# Minibinder variants against an HTH asnC-type domain-containing protein

The target is an HTH asnC-type domain-containing protein from Actinomycetota.

Target sequence: MNLDDLDWQLLELLQSDGRLTYSELGRRVSLSAPAVTERVRRLEEKGIITGYSASVDLTKLGLPIEAMVRARVRSLDTARFRETILALPQVLDADHVTGDECWFVRVACRNTAELEELVEQMQRYGETTTSLVFSSPVRGRAVGRESC

Starting binder sequence: GLARRLAEALRAVRSEDPNVSALALVRAFALYRNLRAAMSGRPARVEVPSSSDPRDYTPDERRGIRRILDILRADGALERIIRVLRELQ

Folding the sequences together gives this model.
């Protein structure tokens, strides 16, 4: 993947504000709107840009309890566990990792009863450990050229 | 054990210092969940904040702890914790 300086500028701008129009992007990087369109579409077609989304405040949405659940899932149960967490809308992220804690699952809940219910569904497949999230000072940070 | 640690945490919930009270209830909730899991033989646990001293936490962490306190109070968690302790006596 050979990204030039303009590609990186577009990626940084779009990660900061995905609602920027092609005209606005063009003004910022000194390209015409058609030239920006071609570059952004290429970044999307190559899978460098995988999507666009809004960022939300979970507390203002009525989901103030955020937790990280570590689950040790028996190998025979991995497929069922995956199906379970995919079906749970409270699951925001799930990573299958190396080591004794096979899965890290981040959840957001309305209240403690809901959290208990989620953990009960996961613990069917193995031992769980739940940590309540105090804060998230770094989350979803934009990737810049300096990270590469 | 867990029941003794839970009773100790509950005593601190009454503190006039809001940081002490909030930390105490968050610790009590984690201990309560662990006690319930142990009583039922379930393989689940909740991490207990390791220090009972709010000065061991950053201002950002203390704000998070107080937010969790507000949620736990609104959810009736304190009343449930007290009920479980009474049943063990």
């Amino acid at each position: 993947m050979n990204l030039d300086d303009l590609d990186w500028q577009l990626l940084e701008l779009l990660q900061s504000d995905g609602r920027l129009t092609y005209s606005e992007l063009g003004r910022r990087v000194s390209l015409s709107a058609p030239a920006v369109t071609e570059r952004v579409r290429r970044l999307e077609e190559k899978g460098i840009i995988t999507g666009y989304s809004a960022s939300v405040d979970l507390t203002k949405l009525g989901l103030p309890i955020e937790a990280m659940v570590r689950a040790r899932v028996r190998s025979l149960d991995t497929a069922r566990f995956r199906e379970t967490i995919l079906a749970l809308p409270q699951v925001l992220d799930a990573d299958h990792v190396t080591g004794d804690e096979c899965w890290f699952v981040r959840v957001a809940c309305r209240n403690t009863a809901e959290l208990e219910e989620l953990v009960e569904q996961m613990q069917r497949y193995g031992e769980t450990t739940t940590s309540l999230v105090f804060s998230s000072p770094v989350r979803g940070r934009a990737v810049g050229r300096e990270s590469c | 054990g867990l029941a003794r640690r839970l009773a100790e945490a509950l005593r601190a919930v009454r503190s006039e210092d809001p940081n002490v009270s909030a930390l105490a209830l968050v610790r009590a909730f984690a201990l309560y969940r662990n006690l319930r899991a142990a009583m039922s033989g379930r393989p689940a646990r909740v991490e207990v904040p390791s220090s009972s001293d709010p000065r061991d936490y950053t201002p950002d962490e203390r704000r998070g702890i107080r937010r969790i306190l507000d949620i736990l109070r609104a959810d009736g968690a304190l009343e449930r914790i007290i009920r479980v302790l009474r049943e063990l006596q």

All structures here are predicted, and every binding outcome is computed from them rather than measured.

## The strand edge and the helical faces

Trial 1 makes E47P in the starting design, the first baseline. Binder loop residue Glu47 rests against target Thr129 and Ser131 and shares a backbone hydrogen bond with Thr130. With E47P in place, predicted binding is far weaker than for the baseline. No reliable bound arrangement emerges. Proline lacks an amide hydrogen and restricts the backbone, so it probably disrupts pairing with the target strand.

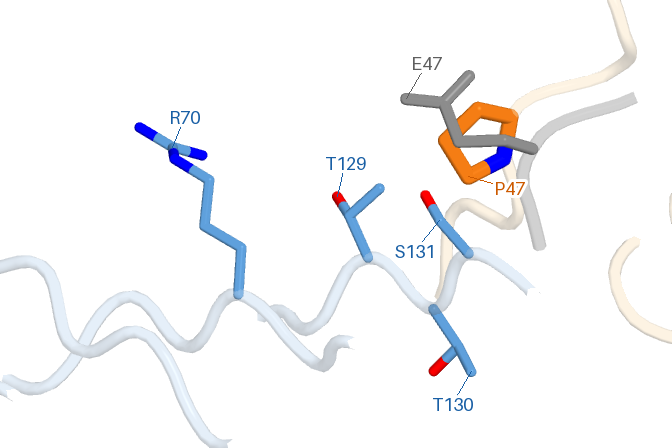
E47P, with the old side chain in gray, the new one in orange, and target Arg70, Thr129, Thr130 and Ser131 in blue. The close-ups each come from a single predicted structure, whose polar contacts are dashed; a bond that most other predictions lack is treated as absent in the text.

Trial 2 makes F29W in binder helix 2, where Phe29 touches target Thr112. The variant seems, in the prediction, to bind more strongly, and it becomes the baseline. Trp29 keeps Thr112 and also reaches target Leu132, although binder Asp75 stops packing against Thr112. The larger ring likely covers more nonpolar surface.

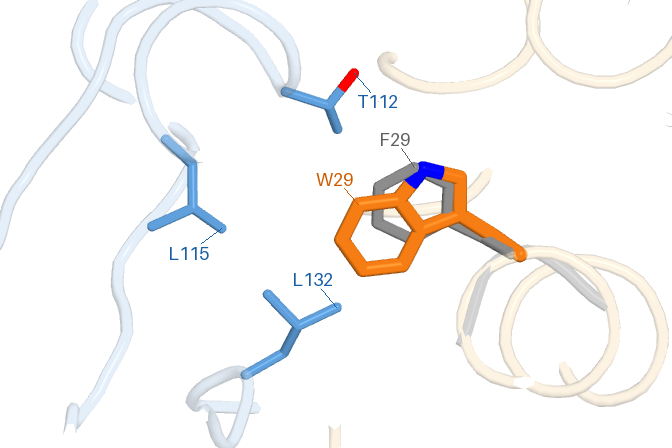
F29W beside target Thr112, Leu115 and Leu132.

Trial 3 makes I71V in binder helix 3, where Ile71 meets target Pro64, Ile65 and Asn111. Set against the baseline, I71V is predicted to outperform it and is carried forward. Valine keeps the same partners, and binder Ile68 gains contact with target Ile65. Trimming the side chain may let the helix settle closer.

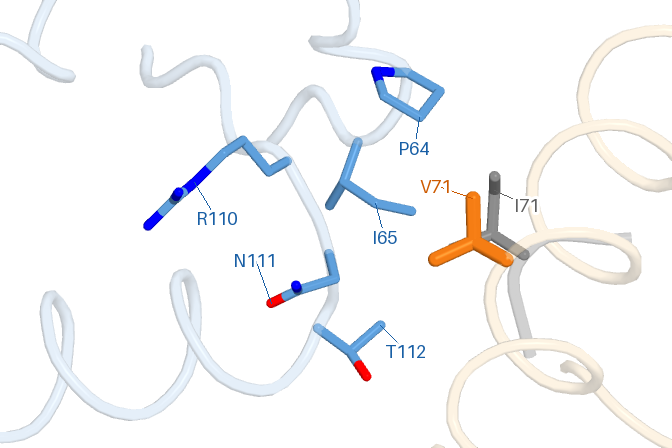
I71V among target Pro64, Ile65 and Asn111.

Trial 4 makes I65Y in helix 3, where the binder's own Ile65 lies against target Phe134. Introducing I65Y lowers predicted affinity, and the baseline stays. Tyrosine still touches Phe134, but other contacts shift: binder Arg45 and Arg67 gain target Thr129 and Val133 respectively, while binder Arg42 and Leu72 lose target Gln123 and Thr112. The bulkier ring may nudge the binder out of position.

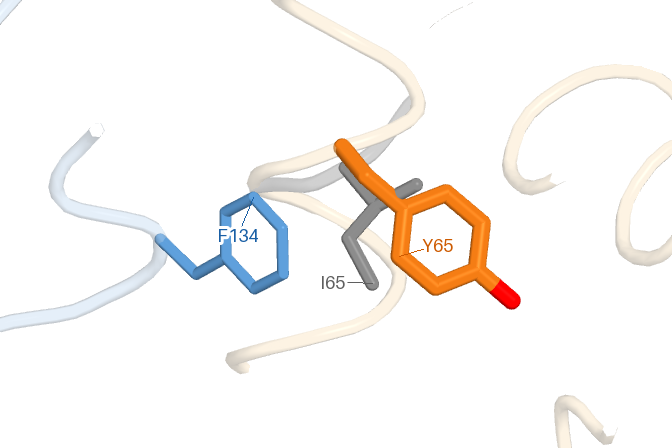
I65Y next to target Phe134.

## Binder strand 1 and helix 3

Trial 5 combines R45E and L72V. Binder Arg45, in strand 1, pairs through its backbone with target Thr128 and Thr130, near the like-charged target Arg70. Binder Leu72, in helix 3, touches target Thr112. The variant probably binds far worse, by the prediction, and is dropped. Glu45 hydrogen bonds to target Gln123, but both it and binder Pro43 lose their backbone bonds to Thr128, and Val72 only grazes Thr112. Frayed strand pairing may outweigh any relief of charge repulsion, though neither mutation is isolated.

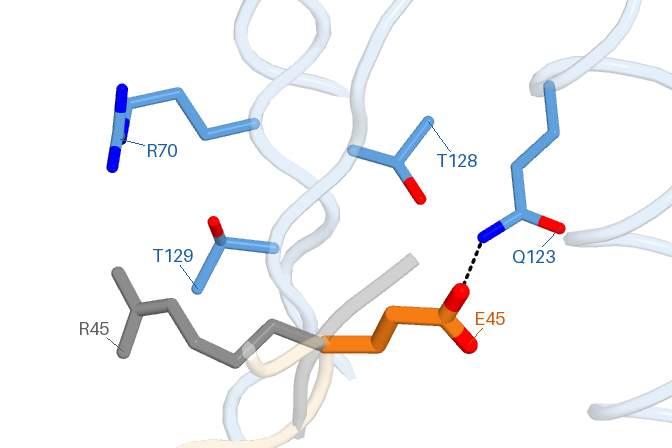
R45E with target Arg70, Gln123, Thr128 and Thr129.

Trial 6 makes A44N in binder strand 1, where Ala44 only brushes target Val119, Gln123 and Thr128. Placed in the baseline, A44N leaves computed binding about where it was and is not kept. Asn44 lies against Val119 and hydrogen bonds to Gln123. The cost of stripping water from the amide may cancel these gains.

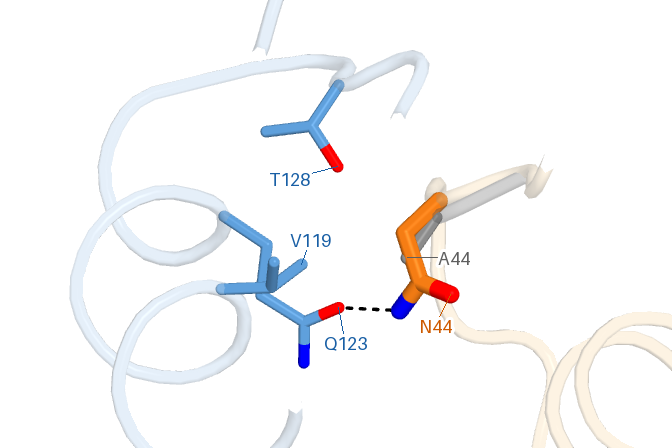
A44N near target Val119, Gln123 and Thr128.

Trial 7 makes L72A in binder helix 3, shortening the leucine that touches target Thr112. With L72A in place, predicted binding is stronger, and this becomes the baseline. Ala72 hardly reaches Thr112, but binder Trp29 now meets target Leu115 and Glu116 and hydrogen bonds to the latter. Binder Arg42 and Pro49 lose their packing against target Gln123 and Phe134. The freed space may let Trp29 seat better, which also casts suspicion on R45E in trial 5.

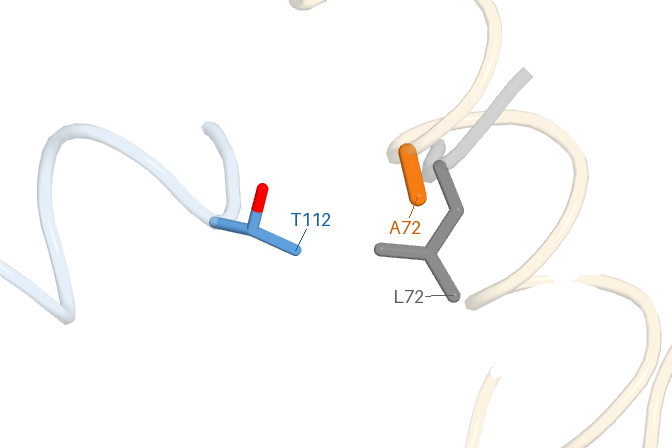
L72A beside target Thr112.

Trial 8 makes D60P in binder helix 3, where Asp60 has only glancing contact with target Phe134 and Ser135. The modelled variant seems to bind less strongly than the baseline and is set aside. Pro60 is just as peripheral, so the contacts do not explain the loss.

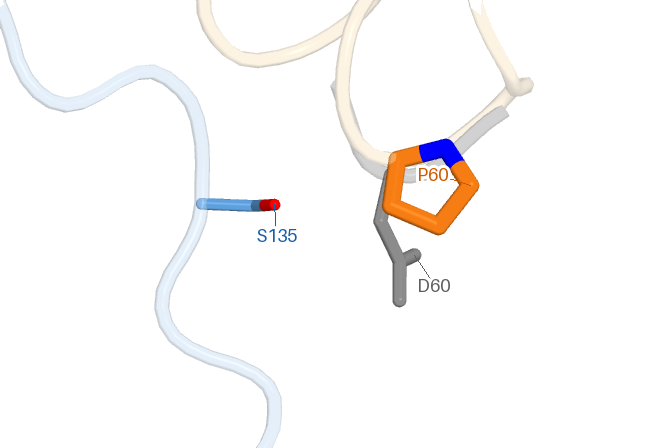
D60P near target Ser135.

## The target's acidic helix and nonpolar patch

Trial 9 makes R33Y in binder helix 2, where Arg33 lies along target Glu116 and forms salt bridges with Glu116 and Glu120. Against the baseline, R33Y is predicted to underperform and is not kept. Tyrosine still touches Glu116 but forms neither bridge. Binder Arg36 picks up a bridge to Glu116, while binder Tyr32 loses its hold there. This acidic surface appears to prefer a positive charge at position 33.

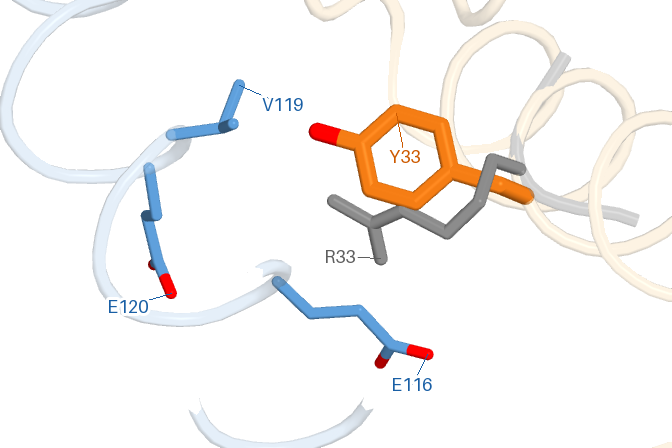
R33Y facing target Glu116, Val119 and Glu120.

Trial 10 makes I68A in binder helix 3, where Ile68 sits among target Ile65, Leu132 and Phe134. Introducing I68A sharply lowers predicted affinity, so isoleucine stays. Alanine retains only a faint contact with target Ile65. New contacts from binder Pro49 to target Phe134 and binder Arg67 to target Thr59 do not compensate, probably because a gap opens in the nonpolar center of the interface.

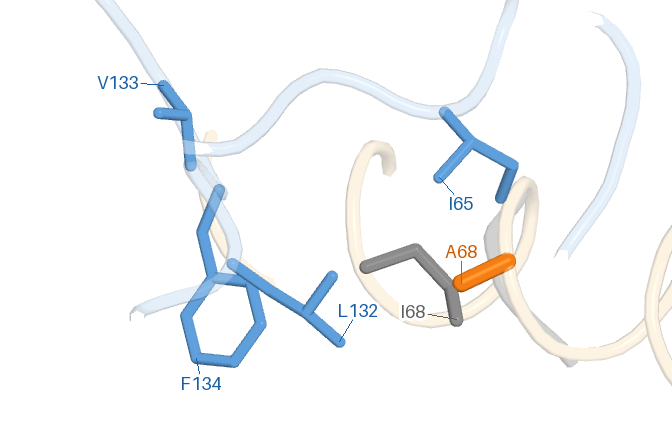
I68A among target Ile65, Leu132, Val133 and Phe134.

Trial 11 combines Y32K and R33I in binder helix 2. Tyr32 touches and hydrogen bonds to target Glu116, and Arg33 bridges to target Glu116 and Glu120. The variant is expected to bind far worse and is dropped. Lys32 forms a salt bridge with Glu116, but Ile33 offers only packing, and binder Arg80 loses target Ala113 and its own bridge to Glu116. A net loss of charge pairing is plausible, though each mutation's share is unknown.

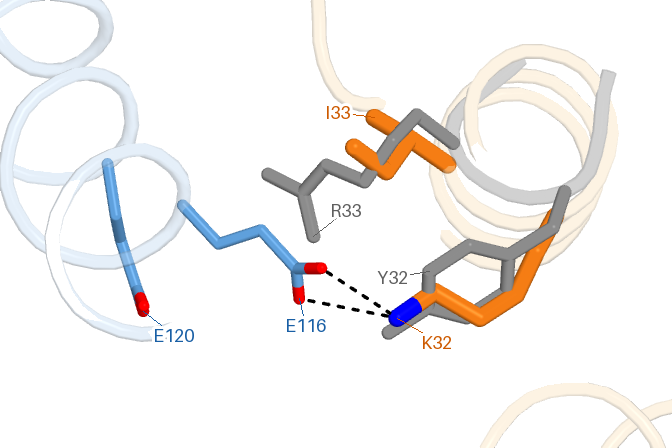
Y32K and R33I opposite target Glu116 and Glu120.

## Backbone pairing and the site around target Thr112

Trial 12 makes E47Y in the binder loop, where Glu47 touches target Thr129 and bonds to the backbone of Thr130. Placed in the baseline, E47Y shifts predicted binding unfavorably and is not kept. The backbone bond survives, but the Thr129 contact goes. Tyrosine may fit poorly along the strand while sparing the pairing, consistent with a milder loss than for proline.

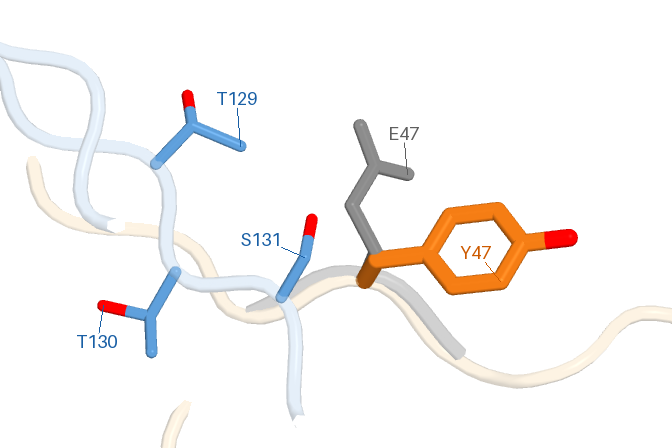
E47Y alongside target Thr129, Thr130 and Ser131.

Trial 13 combines R45G and I65Y. Binder Arg45 pairs strand 1 with target Thr128 and Thr130, and binder Ile65 touches target Phe134. With both mutations in place, predicted binding is far weaker, and the baseline stays. The complex cannot be modelled with confidence. I65Y alone costs less in an earlier baseline, so glycine may add to the damage by loosening the strand.

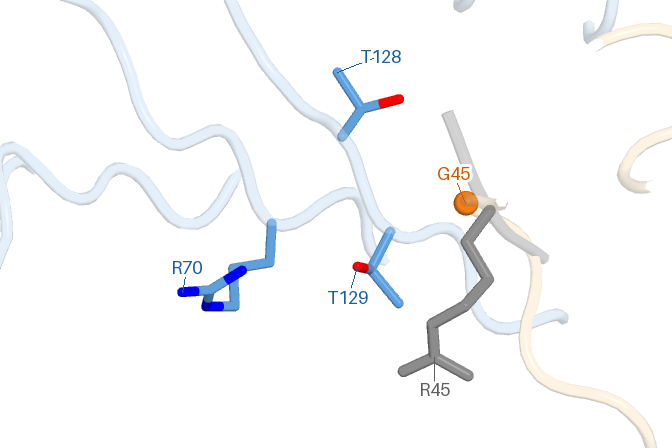
R45G with target Arg70, Thr128 and Thr129.

Trial 14 makes D75S in binder helix 3. Asp75 touches target Asn111 and hydrogen bonds to both the backbone and side chain of target Thr112. The computed variant seems to bind far less strongly and is discarded. Serine scarcely reaches Thr112, binder Arg80 loses its hydrogen bond there, and binder Tyr32 releases target Glu116. The carboxylate likely caps the start of the target helix, which the shorter, neutral serine cannot do as well.

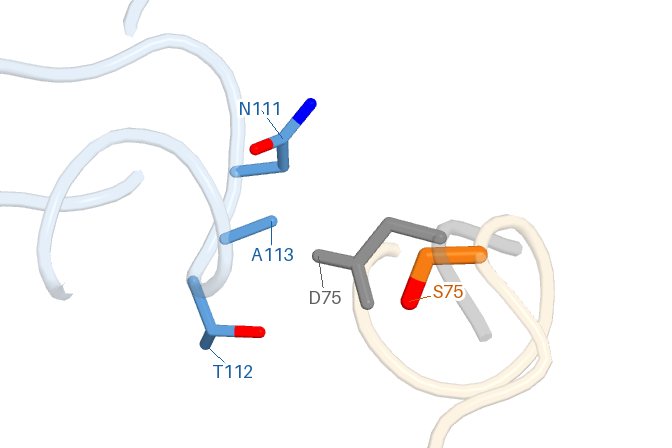
D75S beside target Asn111, Thr112 and Ala113.

Trial 15 combines P43H and L88A. Binder loop residue Pro43 touches target Glu127 and bonds to the backbone of Thr128, while binder Leu88, in helix 4, has no lasting target contact. The pair is predicted to outperform the baseline and is carried forward. His43 keeps proline's contacts, and Ala88 makes no steady ones. Binder Arg36 gains a salt bridge to target Glu120, and binder Arg45 no longer sits close to target Arg70. Better charge placement may explain the gain, but neither mutation can be credited alone.

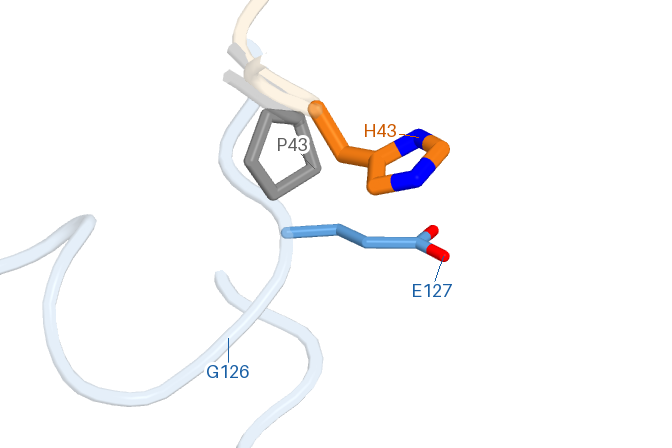
P43H near target Gly126 and Glu127.

## The rim of the interface

Trial 16 combines Y32K and E61N. Binder Tyr32, in helix 2, touches and hydrogen bonds to target Glu116, and binder Glu61, in helix 3, lies against target Phe134. Introducing the pair greatly lowers predicted affinity, and neither is kept. Lys32 bridges to Glu116, and Asn61 adds a hydrogen bond to target Ser135. However, binder Arg33 and Arg36 lose their bridges to target Glu116 and Glu120 respectively, and binder Arg45 again approaches target Arg70. As in trial 11, lysine may compete with arginines for Glu116, although Y32K is never tested alone.

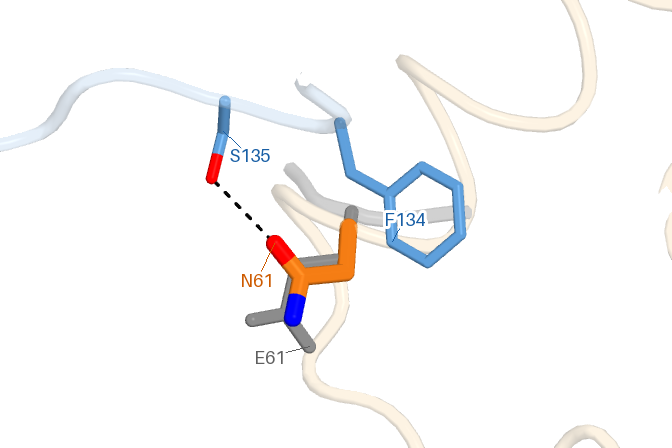
E61N beside target Phe134 and Ser135.

Trial 17 makes R42E in a binder loop, where Arg42 only skims target Gln123. The variant probably binds about equally, by the prediction, and the baseline stays. Glu42 hydrogen bonds to Gln123, while binder Arg45 moves back near target Arg70. These effects may offset each other.

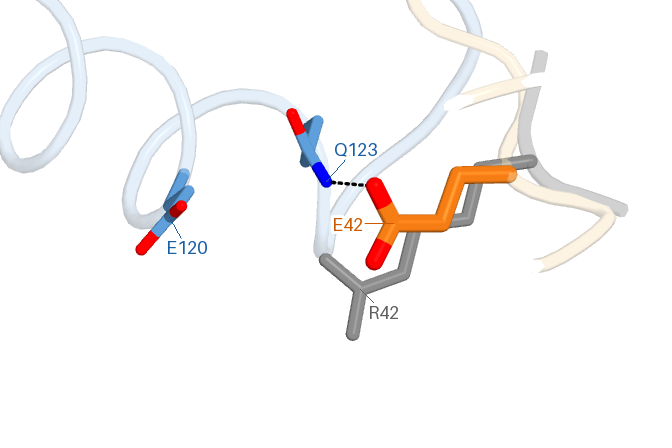
R42E near target Glu120 and Gln123.

Trial 18 makes A77L in binder helix 4, where Ala77 lightly touches target Thr112. Placed in the baseline, A77L shifts predicted binding unfavorably and is not kept. Leucine makes only marginal contact with target Thr112 and Glu116, while binder Trp29 loses its packing against both. The added bulk likely displaces the tryptophan.

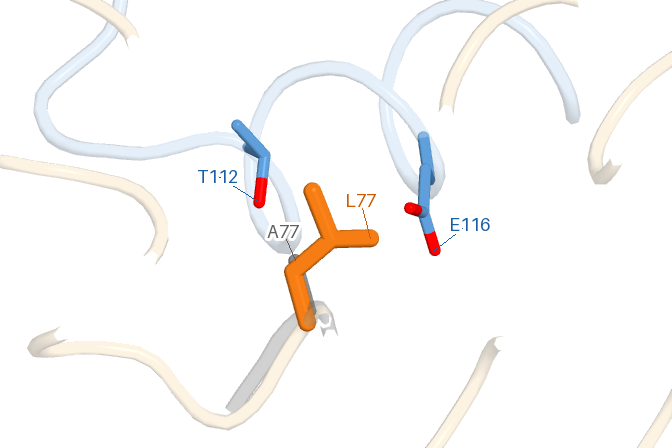
A77L near target Thr112 and Glu116.

## The whole interface

The best design overall comes from trial 15 and carries F29W, P43H, I71V, L72A and L88A. It is predicted to bind far better than the start, and its interface is modelled with confidence.

Final binder sequence: GLARRLAEALRAVRSEDPNVSALALVRAWALYRNLRAAMSGRHARVEVPSSSDPRDYTPDERRGIRRILDVARADGALERIIRVLREAQ

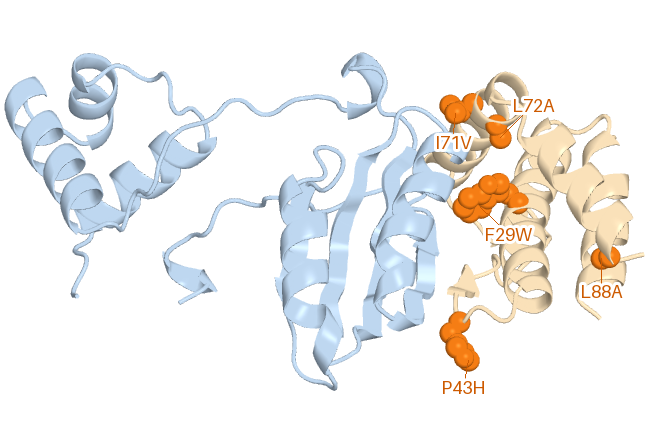
The final complex, with the target in pale blue, the binder in pale orange and side chains that differ from the start as orange spheres.

The predictions favor closely fitted nonpolar side chains over target Pro64, Ile65, Leu115, Leu132 and Phe134. On the binder, that means a large aromatic at 29, isoleucine at 65 and 68, and valine at 71. Small residues at 72 and 77 appear to leave Trp29 room.

They also favor three polar features. Binder Asp75, supported by Arg80, hydrogen bonds to target Thr112. Binder Arg33, Arg36 and Arg80, with Tyr32 alongside, complement target Glu116 and Glu120. The backbone of binder positions 43, 45 and 47 pairs with target Thr128 and Thr130.

The predictions disfavor proline or tyrosine at binder position 47, proline at 60, extra bulk at 65 or 77, shortening at 68 or 75, and loss of the charge at 33. Replacing Tyr32 or Arg45 also looks risky, though that evidence comes only from paired mutations. Extra hydrogen bonds to target Gln123 bring no computed gain.